The target is a bacterial CENP-V/GFA domain-containing protein, whose residues carry no prefix: MALLTHRGSCHCGAVRFEVDADLEAGTLRCNCSICRKTRAWLALVPADRFRLLAGEEMLADYRFGPGRIRHRFCRSCGVRPFGMSTDGRSVAVQITCLDDLSPEQLAALPIVYVDGANDRFDRPPALTSWL

The starting antibody Fv has heavy (H:) and light (L:) chains, each numbered sequentially: VH: EVQLVQSGAEVKKPGASVKVSCKASGYKFTDGNIYWVRQAPGQGLEWIGEINPETDYTNFNEKFKSRATLTVDTSTSTAYLELSSLRSEDTAVYYCARNYKEHYWGQGTLVTVSS VL: DIQMTQSPSSLSASVGDRVTITCKASQNVFGFLAWFQQKPGKAPKGLIYSATLLQSGVPSRFSGSGSGTDFTLTISSLQPEDFATYYCQQLFGYPFTFGQGTKVEIK

Here is the predicted structure of the unmutated complex.
Amino acid sequence: MALLTHRGSCHCGAVRFEVDADLEAGTLRCNCSICRKTRAWLALVPADRFRLLAGEEMLADYRFGPGRIRHRFCRSCGVRPFGMSTDGRSVAVQITCLDDLSPEQLAALPIVYVDGANDRFDRPPALTSWL
Amino acid sequence: EVQLVQSGAEVKKPGASVKVSCKASGYKFTDGNIYWVRQAPGQGLEWIGEINPETDYTNFNEKFKSRATLTVDTSTSTAYLELSSLRSEDTAVYYCARNYKEHYWGQGTLVTVSS
Amino acid sequence: DIQMTQSPSSLSASVGDRVTITCKASQNVFGFLAWFQQKPGKAPKGLIYSATLLQSGVPSRFSGSGSGTDFTLTISSLQPEDFATYYCQQLFGYPFTFGQGTKVEIK
């Protein structure tokens, strides 16, 4: 168990960030409406473990429904490298936006599946093969 | 400097409702959710639900969802818990708490339900 | 619901002792864990948030560690004012459940 600093970016490079995460302790996939469209694969961390390094001016917000998450995406390339909870507690970082992981490392990461479509973070959804 | 001050103790009969207030000060009220926890005498802590003061969105422990109402009044920086259809097992100290990063708690409100 | 199990349920220790309390989640809660201290007749007081971060005004003898399912609160040198019940709480999945508590008694 170890927090390691990972660097990440959007596709065009305008948005850059760091996150301290223990990826071996788990990563998250969710079946909720936004996650299915973004193909979200997330490192979910407390907000104090995340640092935006560049590109604040390039970020736009998307919020919907109850507005619990600010989905932050790059205005230039359209990639959503992370989302931030509006209550200030958490950041969800797109794993595939981390620049320091090889395909072999990505393939080895443990995945926790949650039924976000029903607001059930304590159980996986019935179908996970498409997540 | 962050303070949550709750309304005073209540004595209620079974079937009644109670409304507990929680007035916040020392921070921007819309920063962080207000959540409610109860503690029956001699027992542990039980999370009831939370409200986002900016959006009014709520999340509840299913145990309480049909009887609990959470509201906020941003003009007075006050959150409210209303619990209806009270039973004797609802006798507890009810706490509000703020969670933004650090956790701050109100002093608690004893609600006694007895015939 | 995510169940939080604390160990031990109670302990007695002398001033100056190192005290370790554990909290185990029934599923991954990542780093979304807090520790609280509660003295008799008082509201809980925040000690640790985000599993490892010390809350303002809390003495540095308190520390938190862990991620995922296994978490630890450590008091490096127990003081007389540390007599209390300690609770963990996960803040990952609704409802945000607490552990059953650990009562620390000073010998």

All structures and binding changes here are computed, and none has been checked by experiment.

What does L:Gly31Arg/L:Ser50Glu do? L:Gly31 in CDR-L1 grazes Pro46 and Arg49, while L:Ser50 in CDR-L2 rests on Pro46 and hydrogen-bonds to Asp48 and, through backbone, Arg49.

Prediction: A large loss, with no reliable pose. Each new charge may be repelled, arginine by Arg49 and glutamate by Asp48.

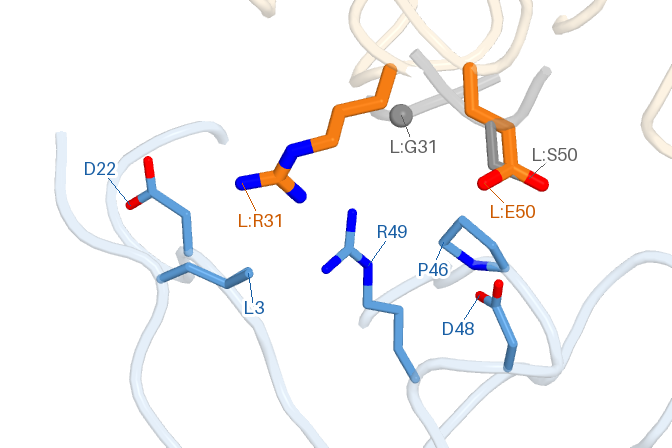
L:Ser50Glu/L:Gly31Arg near Pro46, Asp48 and Arg49, with old side chains gray, new ones orange and target residues blue. Dashes in these pictures mark polar contacts in a single prediction; some don't hold up in repeat predictions, and the text doesn't count them.

How does H:Asn52Phe/H:Tyr100Leu/L:Gly31Asn fare? H:Asn52 in CDR-H2 brushes Thr86, H:Tyr100 in CDR-H3 lies against Gly88, and L:Gly31 borders Pro46 and Arg49.

Prediction: The mutant is far inferior by the score. It cannot be placed confidently, so contacts do not reveal which edit is responsible.

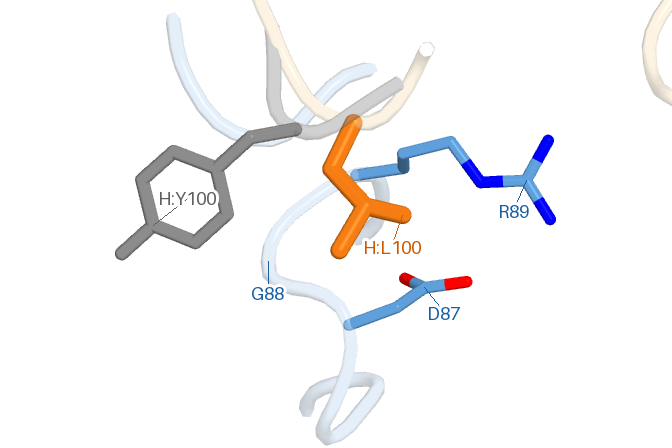
H:Tyr100Leu overlaid on the template's pose near Asp87, Gly88 and Arg89.

What about H:Asn33Ile/L:Leu53Arg? H:Asn33 in CDR-H1 scarcely reaches Asp87, and L:Leu53 in CDR-L2 leans on Asp48.

Prediction: A gain, and both edits enter the template, the best design so far. H:Ile33 packs against Asp87 and Arg89, L:Arg53 forms a salt bridge with Asp48, and L:Tyr94 gains a hydrogen bond to Arg89. An exposed carboxylate probably suits arginine better than leucine, though the edits share the credit.

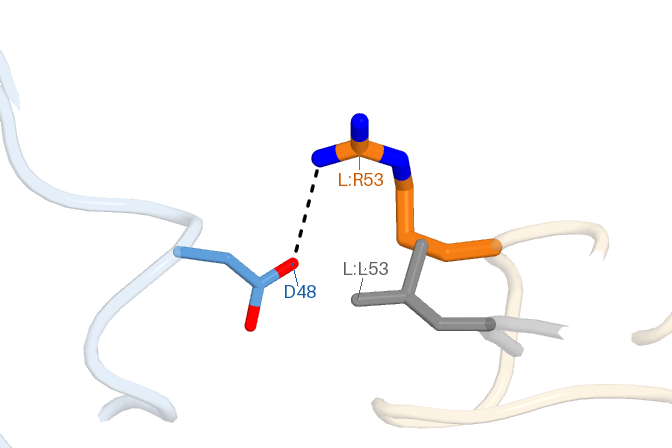
L:Leu53Arg beside Asp48.

Where does H:Tyr57Arg/H:Asn59Ala lead? In CDR-H2, H:Tyr57 packs and hydrogen-bonds with Arg68, which H:Asn59 only skims.

Prediction: This mutant is much less likely to bind, by the model, and has no dependable pose. Setting an arginine against Arg68 may cause repulsion.

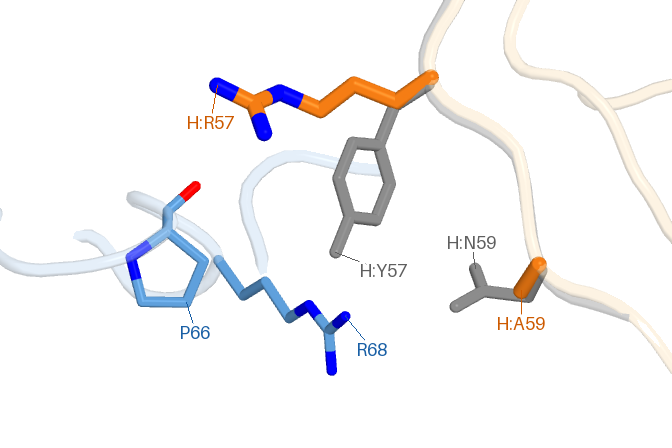
H:Tyr57Arg/H:Asn59Ala overlaid on the template's pose near Pro66 and Arg68.

What follows from H:Glu50Tyr/L:Tyr49Asp/L:Ser50Gly? H:Glu50 in CDR-H2 pairs with Arg89, framework L:Tyr49 sits against Asp48, and L:Ser50 holds Pro46, Asp48 and Arg49.

Prediction: The loss is large. H:Tyr50 finds no lasting partner, L:Asp49 merely brushes Arg89, and L:Gly50 keeps only the backbone bond to Arg49. Giving up a salt bridge and two contacts with Asp48 is the likely cost.

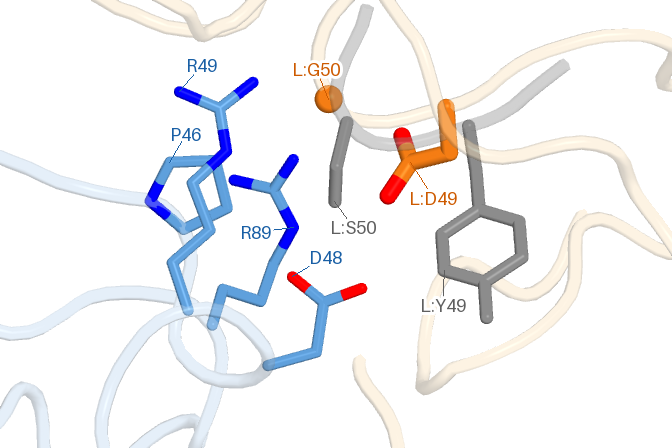
L:Ser50Gly/L:Tyr49Asp with Pro46, Asp48, Arg49 and Arg89.

How does the same light-chain stretch respond to L:Tyr49Asn/L:Ser50Asp/L:Thr52Lys? L:Tyr49 and L:Ser50 both meet Asp48, while L:Thr52 in CDR-L2 grazes Leu3 and Arg49.

Prediction: By the score, it is far inferior. L:Asn49 loses steady contact, L:Asp50 retains only Pro46, and L:Lys52 lands near Arg49. Missing hydrogen bonds and neighbouring like charges probably both count.

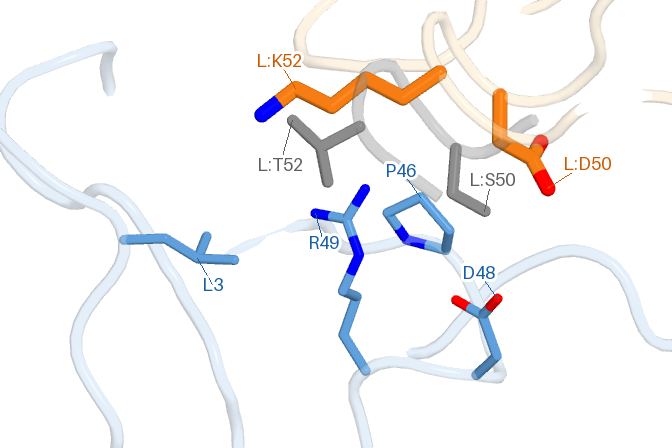
L:Ser50Asp/L:Thr52Lys among Leu3, Pro46, Asp48 and Arg49.

And H:Tyr57Pro/L:Phe32Ile/L:Tyr49Phe? H:Tyr57 bonds to Arg68, L:Phe32 in CDR-L1 covers Leu44, Val45, Pro46 and Ser90, and L:Tyr49 adjoins Asp48.

Prediction: A loss. L:Ile32 reaches only Leu44 and Pro46, while H:Pro57 and L:Phe49 make glancing contacts. Isoleucine may cover this largely nonpolar patch less well than a broad ring.

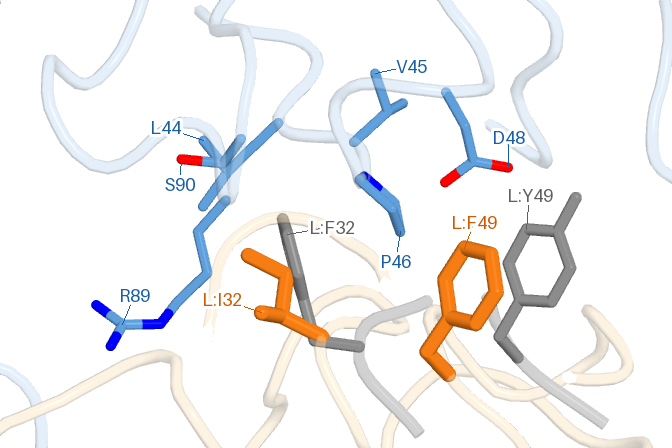
L:Phe32Ile/L:Tyr49Phe with Leu44, Val45, Pro46, Asp48 and Ser90.

What happens in CDR-L3 with L:Phe92Tyr/L:Phe96His? L:Phe92 rests on Leu44, and L:Phe96 just reaches Arg89.

Prediction: The mutant is superior by the score and becomes the template. L:Tyr92 keeps Leu44 and adds a hydrogen bond to the Phe121 backbone, while L:His96 remains marginal. The added hydroxyl is a plausible cause, but it is not tested alone.

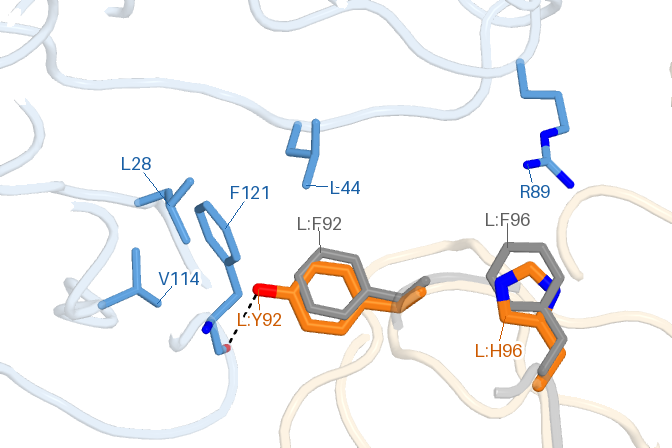
L:Phe92Tyr/L:Phe96His with Leu44, Arg89 and Phe121.

Does H:Asn52Phe/L:Tyr94Phe change anything? H:Asn52 now skims Asp87, and L:Tyr94 in CDR-L3 hydrogen-bonds to Arg89.

Prediction: The two designs are about level, so the template stays. H:Phe52 settles against Thr86 and Asp87, while L:Phe94, lacking a hydroxyl, loses the bond to Arg89. These effects may cancel.

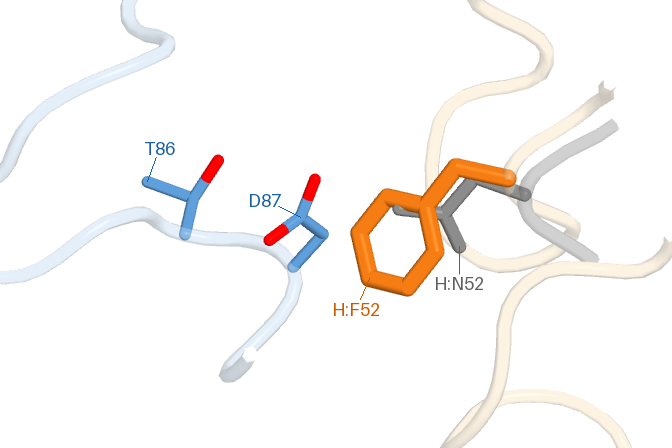
H:Asn52Phe beside Thr86 and Asp87.

What comes of H:Tyr57Asp/H:Asn99Glu/L:Gly93Leu? H:Tyr57 engages Arg68, H:Asn99 in CDR-H3 brushes Arg89, and L:Gly93 in CDR-L3 has no regular partner.

Prediction: By the model, this mutant is more likely to bind, and all three edits carry forward. H:Glu99 gives Arg89 a second salt bridge, and L:Leu93 packs against Phe121 and Asp122. Together they seem to outweigh the loss of the Arg68 contact and of the L:Tyr92 hydrogen bond.

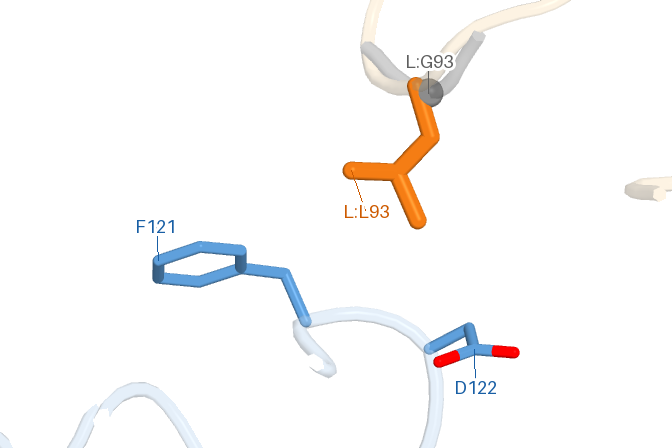
L:Gly93Leu beside Phe121 and Asp122.

How is L:Ser50Arg/L:His96Tyr received? L:Ser50 still holds Pro46, Asp48 and Arg49, and L:His96 hardly meets Arg89.

Prediction: A large loss, without a trustworthy pose. Although its charge complements Asp48, arginine may be too long for the serine's place.

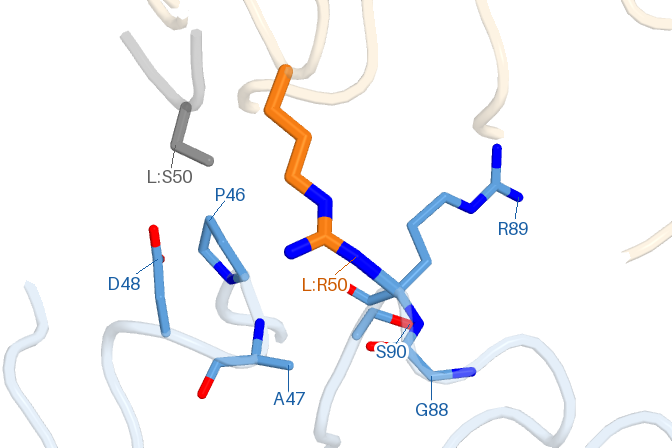
L:Ser50Arg near Pro46, Asp48 and Arg89.

What is the effect of H:Glu50Tyr/L:Phe30Val/L:Gly31Ala? H:Glu50 pairs with Arg89, L:Phe30 in CDR-L1 lies across Leu28, Leu44 and Val112, and L:Gly31 borders Pro46 and Arg49.

Prediction: The mutant is far less likely to bind, by the model, and its placement is uncertain. Removing both a bridging charge and a hydrophobic ring could explain this, and even alanine may crowd the glycine's site.

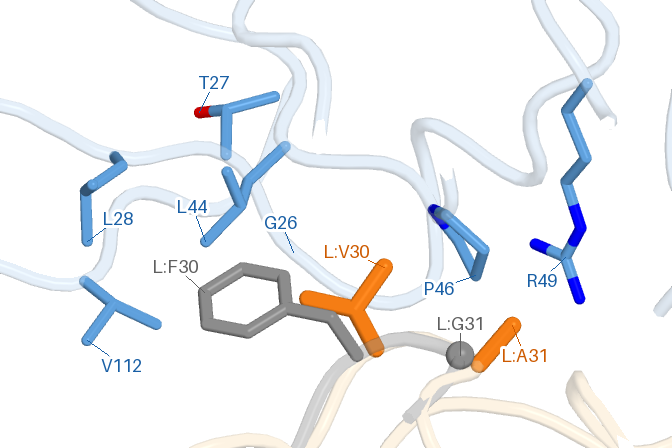
L:Phe30Val/L:Gly31Ala overlaid on the template's pose near Leu28, Leu44, Pro46 and Val112.

What would L:Gln27Glu/L:Ser50Gly/L:Thr52Met do? L:Gln27 in CDR-L1 leans on Asp122, L:Ser50 bonds to Asp48 and Arg49, and L:Thr52 grazes Leu3 and Arg49.

Prediction: The result is far inferior by the score. L:Met52 packs against Leu3 and Arg49, but L:Gly50 releases Pro46 and Asp48, and two Val112 contacts vanish. L:Glu27 hardly meets Asp122, perhaps because both are acidic.

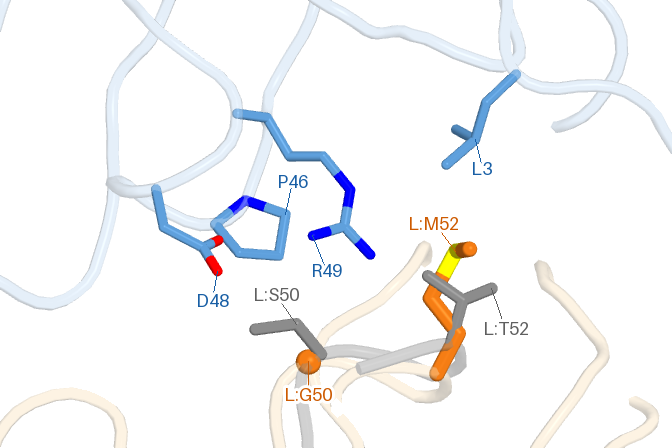
L:Ser50Gly/L:Thr52Met among Leu3, Pro46, Asp48 and Arg49.

How about H:Glu99Trp/L:Phe30His/L:Leu93Met? H:Glu99 bridges to Arg89, L:Phe30 covers Leu28, Leu44 and Val112, and L:Leu93 meets Phe121 and Asp122.

Prediction: A large loss, and no convincing pose emerges. Tryptophan cannot form the salt bridge, and polar histidine probably suits those aliphatic side chains poorly.

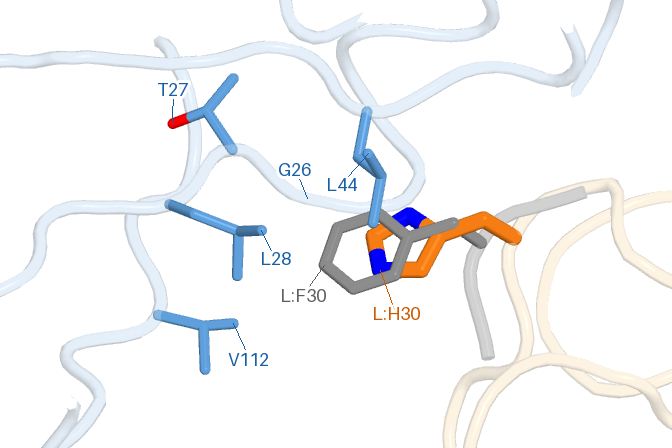
L:Phe30His near Leu28, Leu44 and Val112.

What does CDR-L2 make of L:Ser50Phe/L:Thr52Asp? L:Ser50 rests on Pro46 and bonds to Asp48 and Arg49, while L:Thr52 skims Leu3 and Arg49.

Prediction: Binding is much less likely, by the model. L:Asp52 forms a salt bridge with Arg49, and L:Phe50 packs against Pro46 and Asp48, but the hydrogen bond to Asp48 disappears. L:Phe30 also leaves Val112 and L:Tyr94 loses its bond to Arg89, suggesting that the fit has shifted.

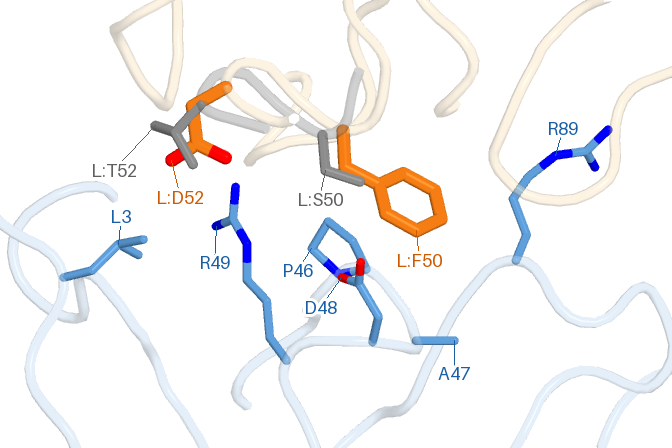
L:Ser50Phe/L:Thr52Asp with Pro46, Asp48 and Arg49.

Where does L:Ser50Gly/L:Tyr92Arg stand? L:Ser50 contacts Pro46, Asp48 and Arg49, and L:Tyr92 rests on Leu44.

Prediction: It is inferior by the score. L:Arg92 bonds to the Phe121 backbone but leaves Leu44, and L:Gly50 keeps only Arg49. The new bond apparently cannot repay the lost packing and the missing serine hydroxyl.

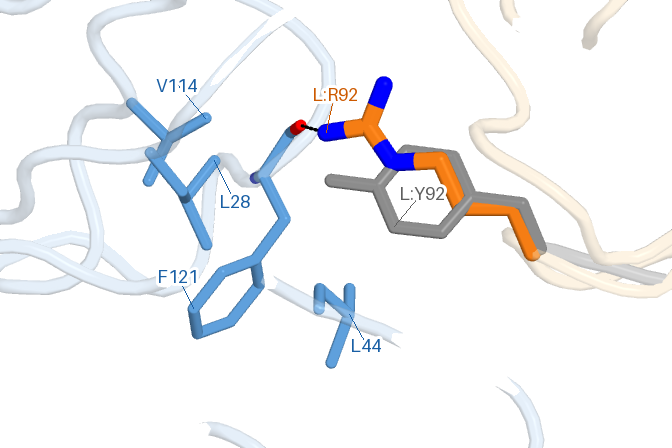
L:Tyr92Arg near Leu44 and Phe121.

What results from L:Asn28Ser/L:Ser50Lys/L:Tyr94Gln? L:Asn28 in CDR-L1 bonds to the Ala25 backbone and touches Val112, L:Ser50 bonds to Asp48 and Arg49, and L:Tyr94 bonds to Arg89.

Prediction: The loss is large, and the pose is unresolved. Disturbing three hydrogen-bonding sites at once is a plausible cause.

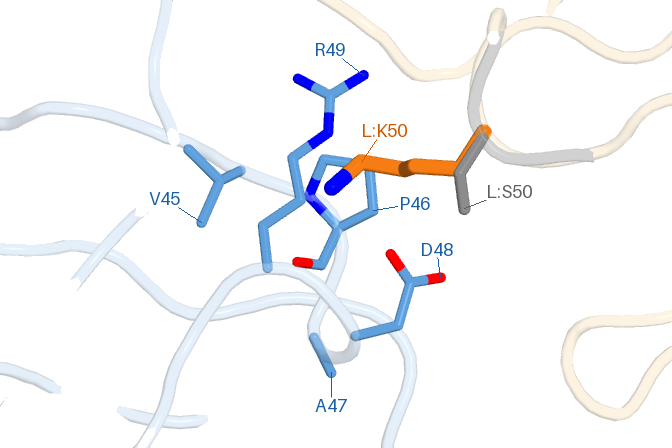
L:Ser50Lys overlaid on the template's pose near Pro46, Asp48 and Arg49.

The best design carries H:Asn33Ile/H:Tyr57Asp/H:Asn99Glu/L:Leu53Arg/L:Phe92Tyr/L:Gly93Leu/L:Phe96His. It shows a large predicted gain over the start and has a confidently modelled interface.

Its sequence is: VH: EVQLVQSGAEVKKPGASVKVSCKASGYKFTDGIIYWVRQAPGQGLEWIGEINPETDDTNFNEKFKSRATLTVDTSTSTAYLELSSLRSEDTAVYYCAREYKEHYWGQGTLVTVSS VL: DIQMTQSPSSLSASVGDRVTITCKASQNVFGFLAWFQQKPGKAPKGLIYSATRLQSGVPSRFSGSGSGTDFTLTISSLQPEDFATYYCQQLYLYPHTFGQGTKVEIK

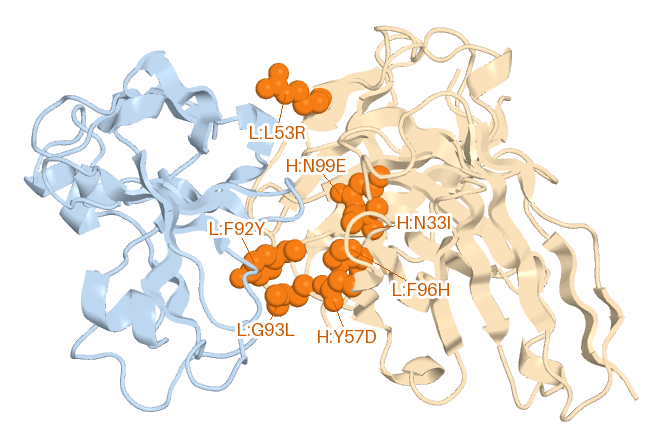
The final complex, with the target pale blue, the binder pale orange and side chains that differ from the start as orange spheres.

What does this target want from a binder? Since edits always come in groups, each preference is an inference. The predictions favor complementary charges: glutamates at H:50 and H:99 for Arg89, supported by H:Ile33 and L:Tyr94, and arginine at L:53 for Asp48. They favor aromatic rings at L:30, L:32 and L:92 over the surface formed by Leu28, Leu44, Pro46 and Val112, with leucine at L:93 against Phe121 and Asp122. L:Asn28 and framework L:Ser67 add hydrogen bonds to Ala25 and Asp22.

The predictions also favor keeping L:Gly31 and especially L:Ser50, whose small side chain fits against Pro46 while bonding to Asp48. Every mutant that replaces either is a predicted loss. They argue against shrinking the CDR-L1 rings, removing the acids that face Arg89, and placing like charges beside Asp48, Arg49, Arg68 or Asp122.